Engineer: The target is PTS mannose/fructose/sorbose transporter subunit IIB, from bacteria.

Target sequence: MPILLARIDDRLIHGQVVVGWAQSLKADHIVVINDDVVKNEMQKFLFRMATPNDIKLSVLSVVETADKINKREFDDDCTILLARTPADFYRLISAGGKLGEINIGGMHFAESKVQLFDAIFVDAEDVAMLEKLAEMGVLLEVRMVPTDSKKNVIKAINEKFHKRQV

Starting binder: MKNLKLSKKQKELVAKFLDENAELLKEYGIKSRGDPDKFMREALAKNSREELRRGFKKYSKEMGEMLDEVLEELDENQ

Predicted complex (target, then binder):
């Protein structure tokens, strides 16, 4: 039952990045996991417009996605899960949606956030959620595109935030 | 979809929507963003009529009304 990729990307579907992942992994289903987008008809419409014709798009809440994973409803698909934040995936796993690995692709700048990598900015909540995911045994890797080398986000967090505590 | 033919006024409304959202459409990688007819054909192909009505009506009254006109015209020209 292949969830081929679970990815944090705070822009969800944008440009050719998600299409490139789908092509590389031969995915036939993209699931956007977001409690707000599920209620936003224009944004759902635009995400459908952005998705290739041969790839199914679902927009689901966190709870709906966890339920579908528990009921094995993705078993016949080759699925990419997309969420905006580490907290979204923490909530998904806490609701019983088991995942072993999460890609971190984009967590973009905001005034309260600190840079860890070129496209990865985090605040205290992001750090706490990433650390909780790691404690749950989830493998966390940073790649923007499939051809990038995997980078260790927990190592970067430790170097950035633990070195500053004295 | 098939035989879709937007009037001049309908094209102008779609073009206005595309211009108002140009950066977002580019960010999302929507290739039809430069062609009102192509954009509407893709929208009709990828979405149910009810989904489109909800989205277009939510965006503006004019876009919702334009969609209703387009759908009526498609039904008349079957």

Analyst: All structures and binding outcomes here are computed predictions, with nothing measured.

Engineer: What does R54E in the binder do to binding?

Analyst: It weakens predicted binding. R54, in helix 3, forms a salt bridge with the target's E41. Glutamate still rests against E41 but brings like charges together, so repulsion probably replaces attraction.

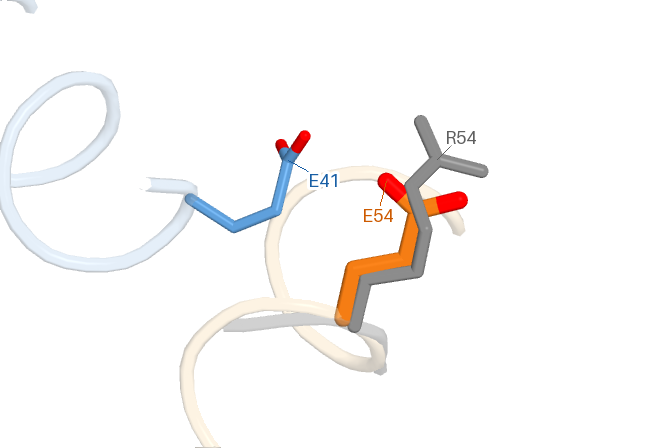
R54E beside target E41, with the old side chain gray, the new one orange and target residues blue. Dashes in these pictures mark polar contacts in a single prediction; the discussion ignores those that don't recur across predictions.

Engineer: Does E12K do anything to binding at all?

Analyst: Yes, it strengthens predicted binding and gives the best design so far. Neither residue at this helix 1 position keeps contact with the target. Elsewhere, the binder's L25 and F39 meet target L46, while its F39 and A43 leave target F45. Any benefit seems indirect.

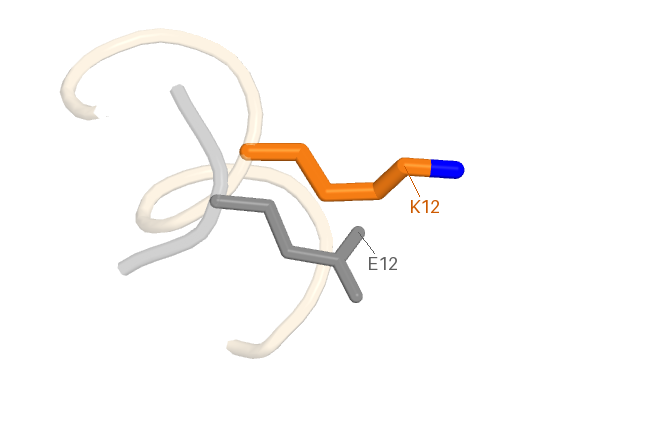
E12K, with no target residue near enough to show.

Engineer: With E12K kept, does K58V hurt binding?

Analyst: Yes, it is predicted to hurt. K58 in helix 3 only grazes target K39, and valine has no lasting contact. Packing around target F45 and L46 also shifts, but the contacts offer no clear explanation.

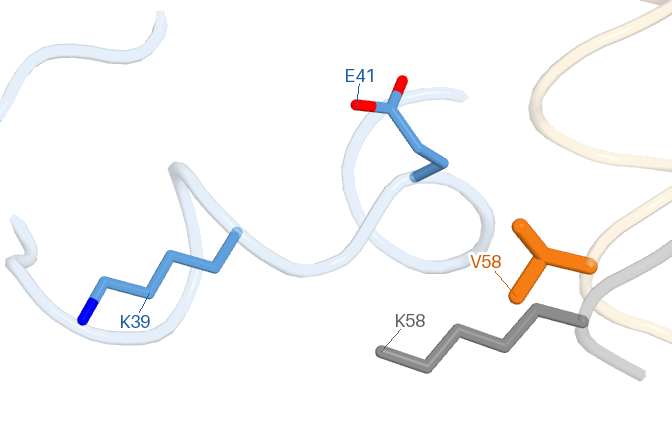
K58V with target K39 and E41.

Engineer: What does E27Y do?

Analyst: It greatly weakens predicted binding. In the best design so far, E27 in helix 1 makes a salt bridge with target R11 and a backbone-to-backbone hydrogen bond with target G15. Tyrosine gives these up and lies against target H14, apparently a poor substitute for that polar anchoring to the loop.

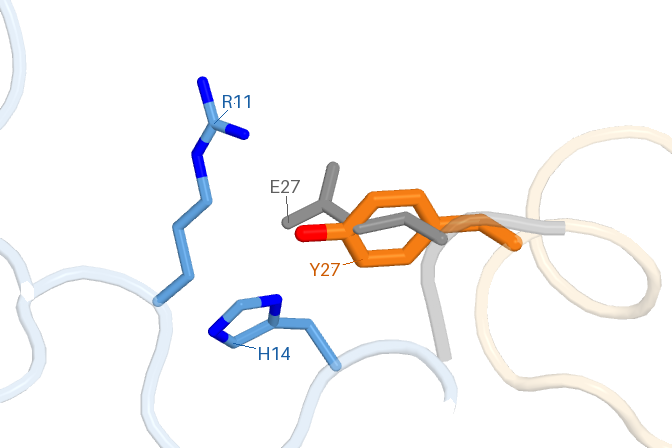
E27Y with target R11 and H14.

Engineer: Does K46M+K58L change binding at all?

Analyst: Yes, predicted binding is far weaker, and the variant cannot be placed on the target with confidence. K46 in helix 2 hydrogen-bonds to target N53 and the backbone of target M49 and T51, whereas K58 only brushes the target. Methionine's side chain cannot donate those bonds, which makes K46M the likelier cause, but the paired mutations leave that unproven.

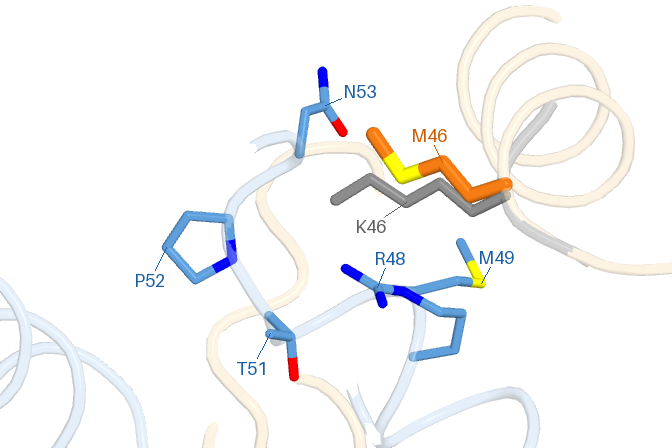
K46M overlaid on the earlier design's pose, with target R48, M49, T51, P52 and N53.

Engineer: Does G55A hurt binding?

Analyst: No, it is predicted to help, and it joins E12K in the best design so far. Glycine in helix 3 hardly reaches target E41, M42 and F45, while alanine fits against them all. Its methyl group probably fills a small gap, and alanine also generally favors a helix. Elsewhere, the binder's F39 and A43 return to target F45, and its L24 takes over from L25, I30 and F39 at target L46.

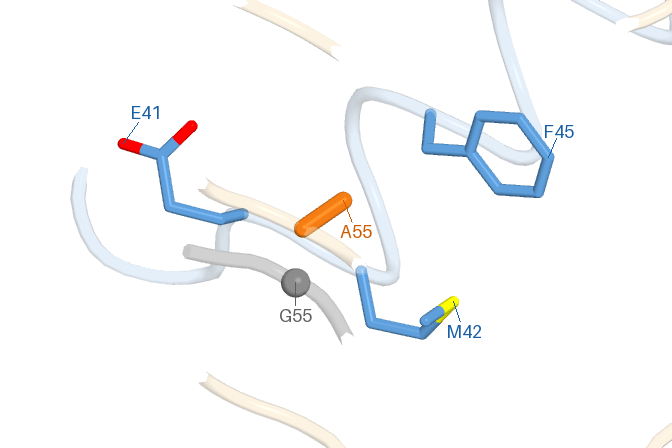
G55A with target E41, M42 and F45.

Engineer: What does L24E do to binding?

Analyst: Nothing notable; predicted binding holds steady, and leucine stays. Either side chain at this helix 1 position leans on target L46, suggesting that this contact doesn't require a fully hydrophobic residue.

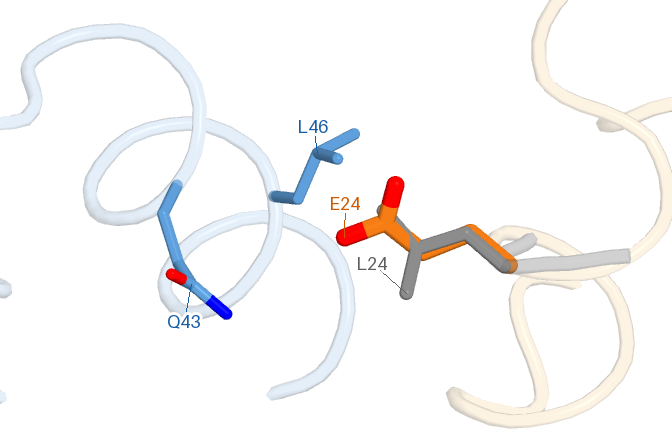
L24E with target Q43 and L46.

Engineer: Does A43M have any effect?

Analyst: Yes, it sharply weakens predicted binding. Like alanine, methionine in helix 2 sits against target F45 and M49. However, the binder's K46, E51 and R54 lose their packing against target N53, R48 and E41, respectively. The longer side chain may wedge a close-fitting interface apart.

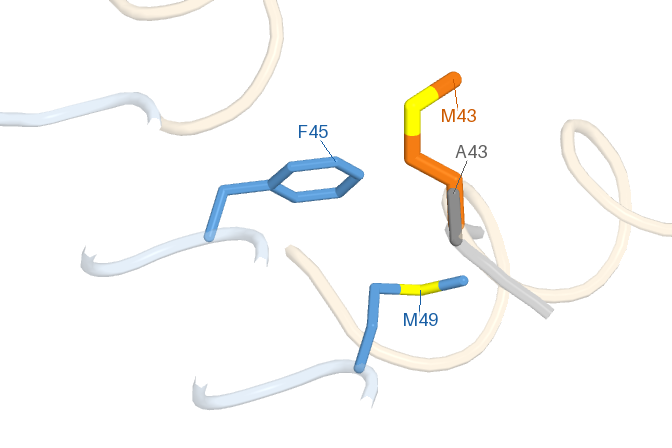
A43M with target F45 and M49.

Engineer: Does E42S hurt binding?

Analyst: No, predicted binding is essentially unchanged, and the mutation isn't kept. Glutamate and serine both just skim target M49 from helix 2, so there seems little to gain or lose.

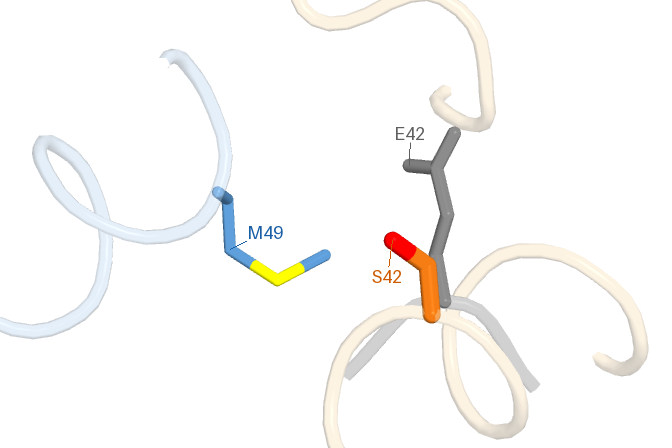
E42S with target M49.

Engineer: What does N47V do?

Analyst: Predicted binding stays about level, so asparagine remains. N47, in the loop between helices 2 and 3, nestles against target F45 and R48 and hydrogen-bonds to the latter. Valine keeps the packing without the bond, which therefore looks dispensable. Binder E51 also stops packing against R48, at no evident cost.

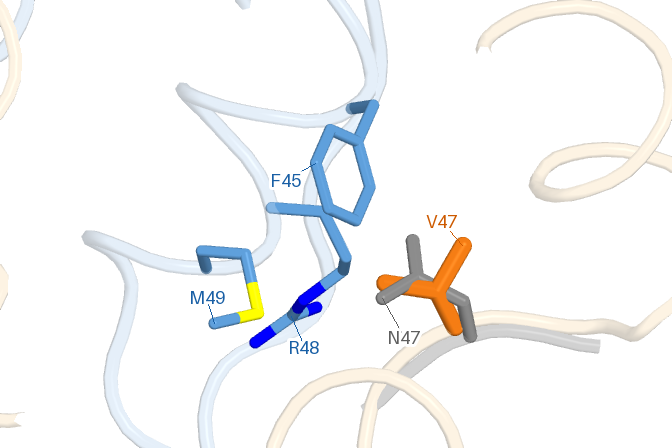
N47V with target F45, R48 and M49.

Engineer: Does K31T do anything to binding?

Analyst: Not really, it's neutral in the prediction and isn't carried forward. This loop lysine has only a glancing contact with target Q16. Threonine loses it, suggesting that it contributes little.

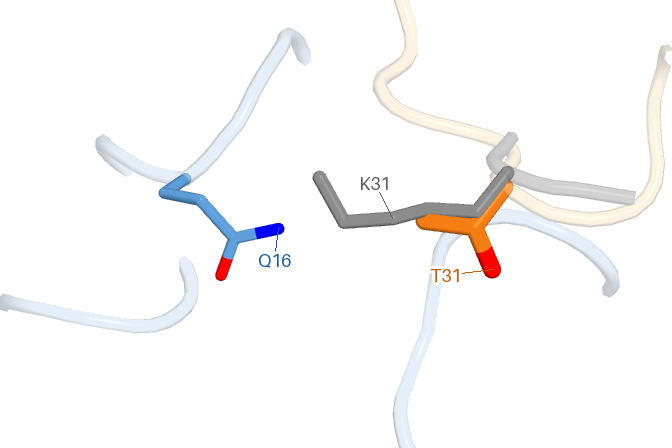
K31T with target Q16.

Engineer: Does N47K hurt binding?

Analyst: Yes, predicted binding suffers badly. Lysine still lies against target F45 and R48, but the hydrogen bond goes, binder E51 loses its salt bridge and packing with R48, and binder L24 leaves target L46. Since valine manages without the hydrogen bond, the likelier trouble is a positive charge beside R48 disrupting the salt bridge.

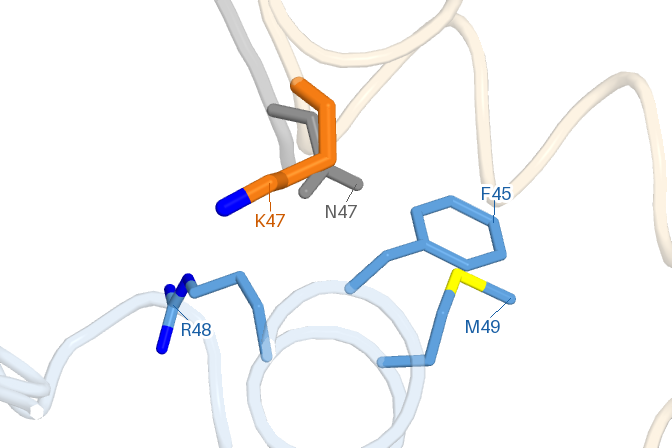
N47K with target F45, R48 and M49.

Engineer: What does L25I+K58S do to binding?

Analyst: It strengthens predicted binding, and both mutations enter the best design so far. Position 25 in helix 1 only grazes target L46 with either residue. K58 has no stable contact by this stage, while serine lightly touches target E41 and M42. Binder I30 also replaces L24 against target L46. A subtle improvement in fit is plausible, but neither mutation can be credited alone.

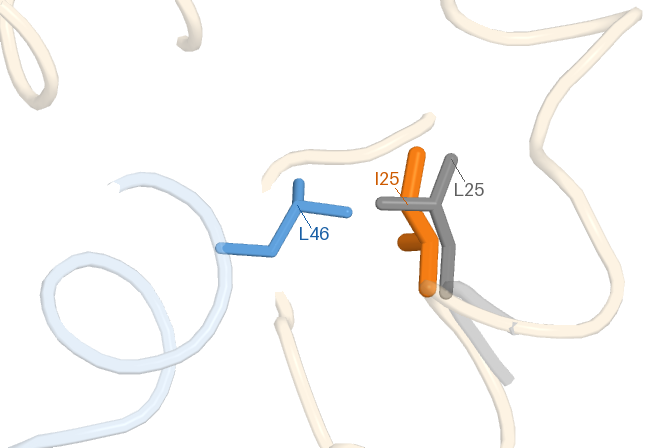
L25I with target L46.

Engineer: Does G29H affect binding at all?

Analyst: Yes, it weakens predicted binding. The loop glycine scarcely meets target G15 and Q16, whereas histidine presses against G15. Binder Y28 gains contact with target A50, but binder I30 loses target L46. The loop may need glycine's small size or flexibility to seat I30.

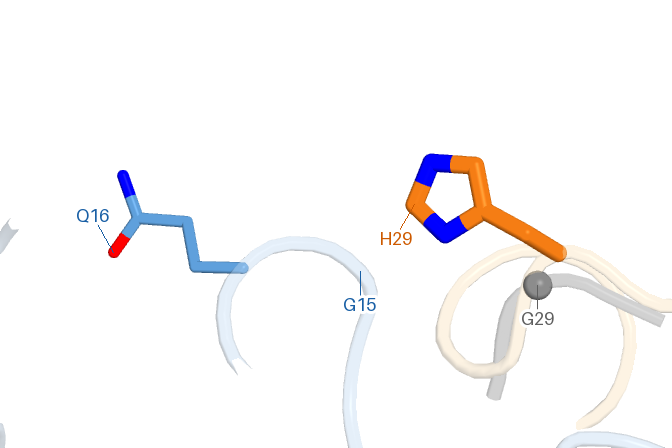
G29H with target G15 and Q16.

Engineer: Does I30F hurt binding?

Analyst: Yes, it is predicted to hurt. From the same loop, isoleucine covers target L46, M49 and A50. Phenylalanine keeps M49 and A50 but loses L46, though binder Y28 gains A50. The branched side chain seems to match this hydrophobic patch better than a flat ring.

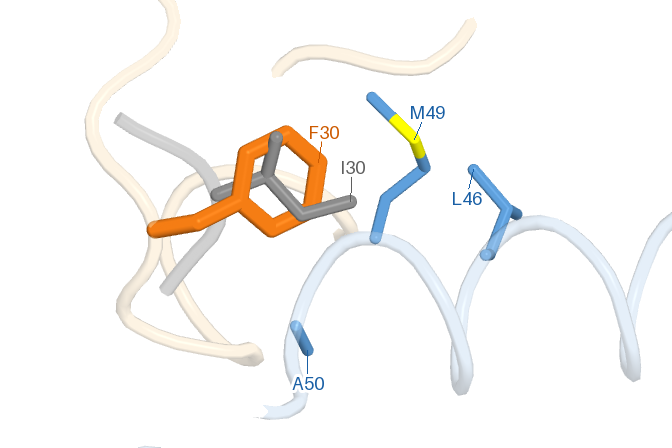
I30F with target L46, M49 and A50.

Engineer: What does I30S do?

Analyst: It weakens predicted binding. Small, polar serine leaves the patch altogether. Binder K46 gains a hydrogen bond to the backbone of target R48, but that arginine loses its packing with binder N47 and its salt bridge with binder E51. As with phenylalanine, poorer coverage of the patch probably contributes.

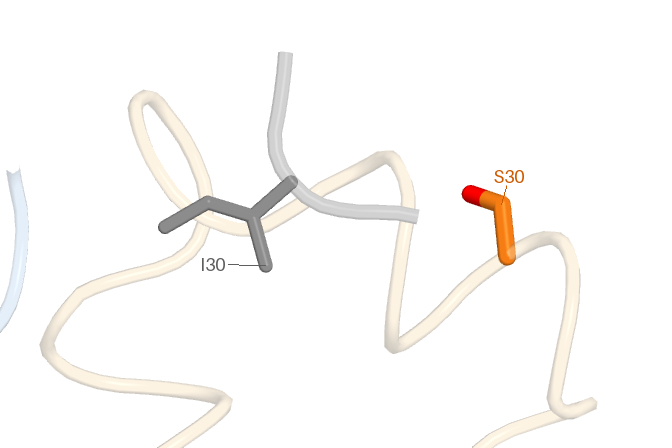
I30S, with the earlier binder overlaid on the new pose and no target residue near enough to show.

Engineer: Which design is best overall?

Analyst: The one carrying E12K+L25I+G55A+K58S. Its predicted binding is far better than the starting binder's, and its interface is modelled with confidence.

Final sequence: MKNLKLSKKQKKLVAKFLDENAELIKEYGIKSRGDPDKFMREALAKNSREELRRAFKSYSKEMGEMLDEVLEELDENQ

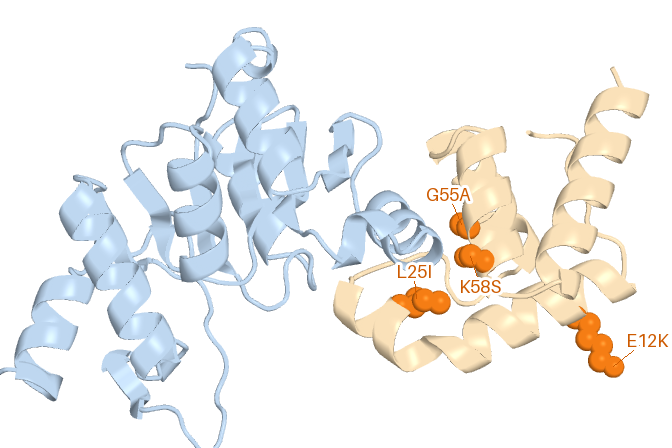
The final complex, with the target pale blue, the binder pale orange and side chains that differ from the start as orange spheres.

Engineer: What does this target want from a binder?

Analyst: The predictions favor close hydrophobic packing along the target helix bearing M42, F45, L46 and M49. The binder supplies it through F17, Y28, F39, L52, F56 and Y59, though no variant tests these. They also favor branched isoleucine at binder position 30, glycine at 29, and small alanines at 43 and 55.

Around that core, the predictions favor matched polar partners: binder R54 with target E41, binder E51 with target R48, binder E27 at the target loop around G15, and binder K46 donating hydrogen bonds to the backbone of target M49 and T51. Binder position 47 accepts uncharged asparagine or valine, and positions 24, 31 and 42 tolerate the mutations tried.

They argue against like charges beside target E41 or R48, extra bulk at binder positions 29 and 43, tyrosine at 27, valine at 58, and either a ring or a small polar side chain at 30.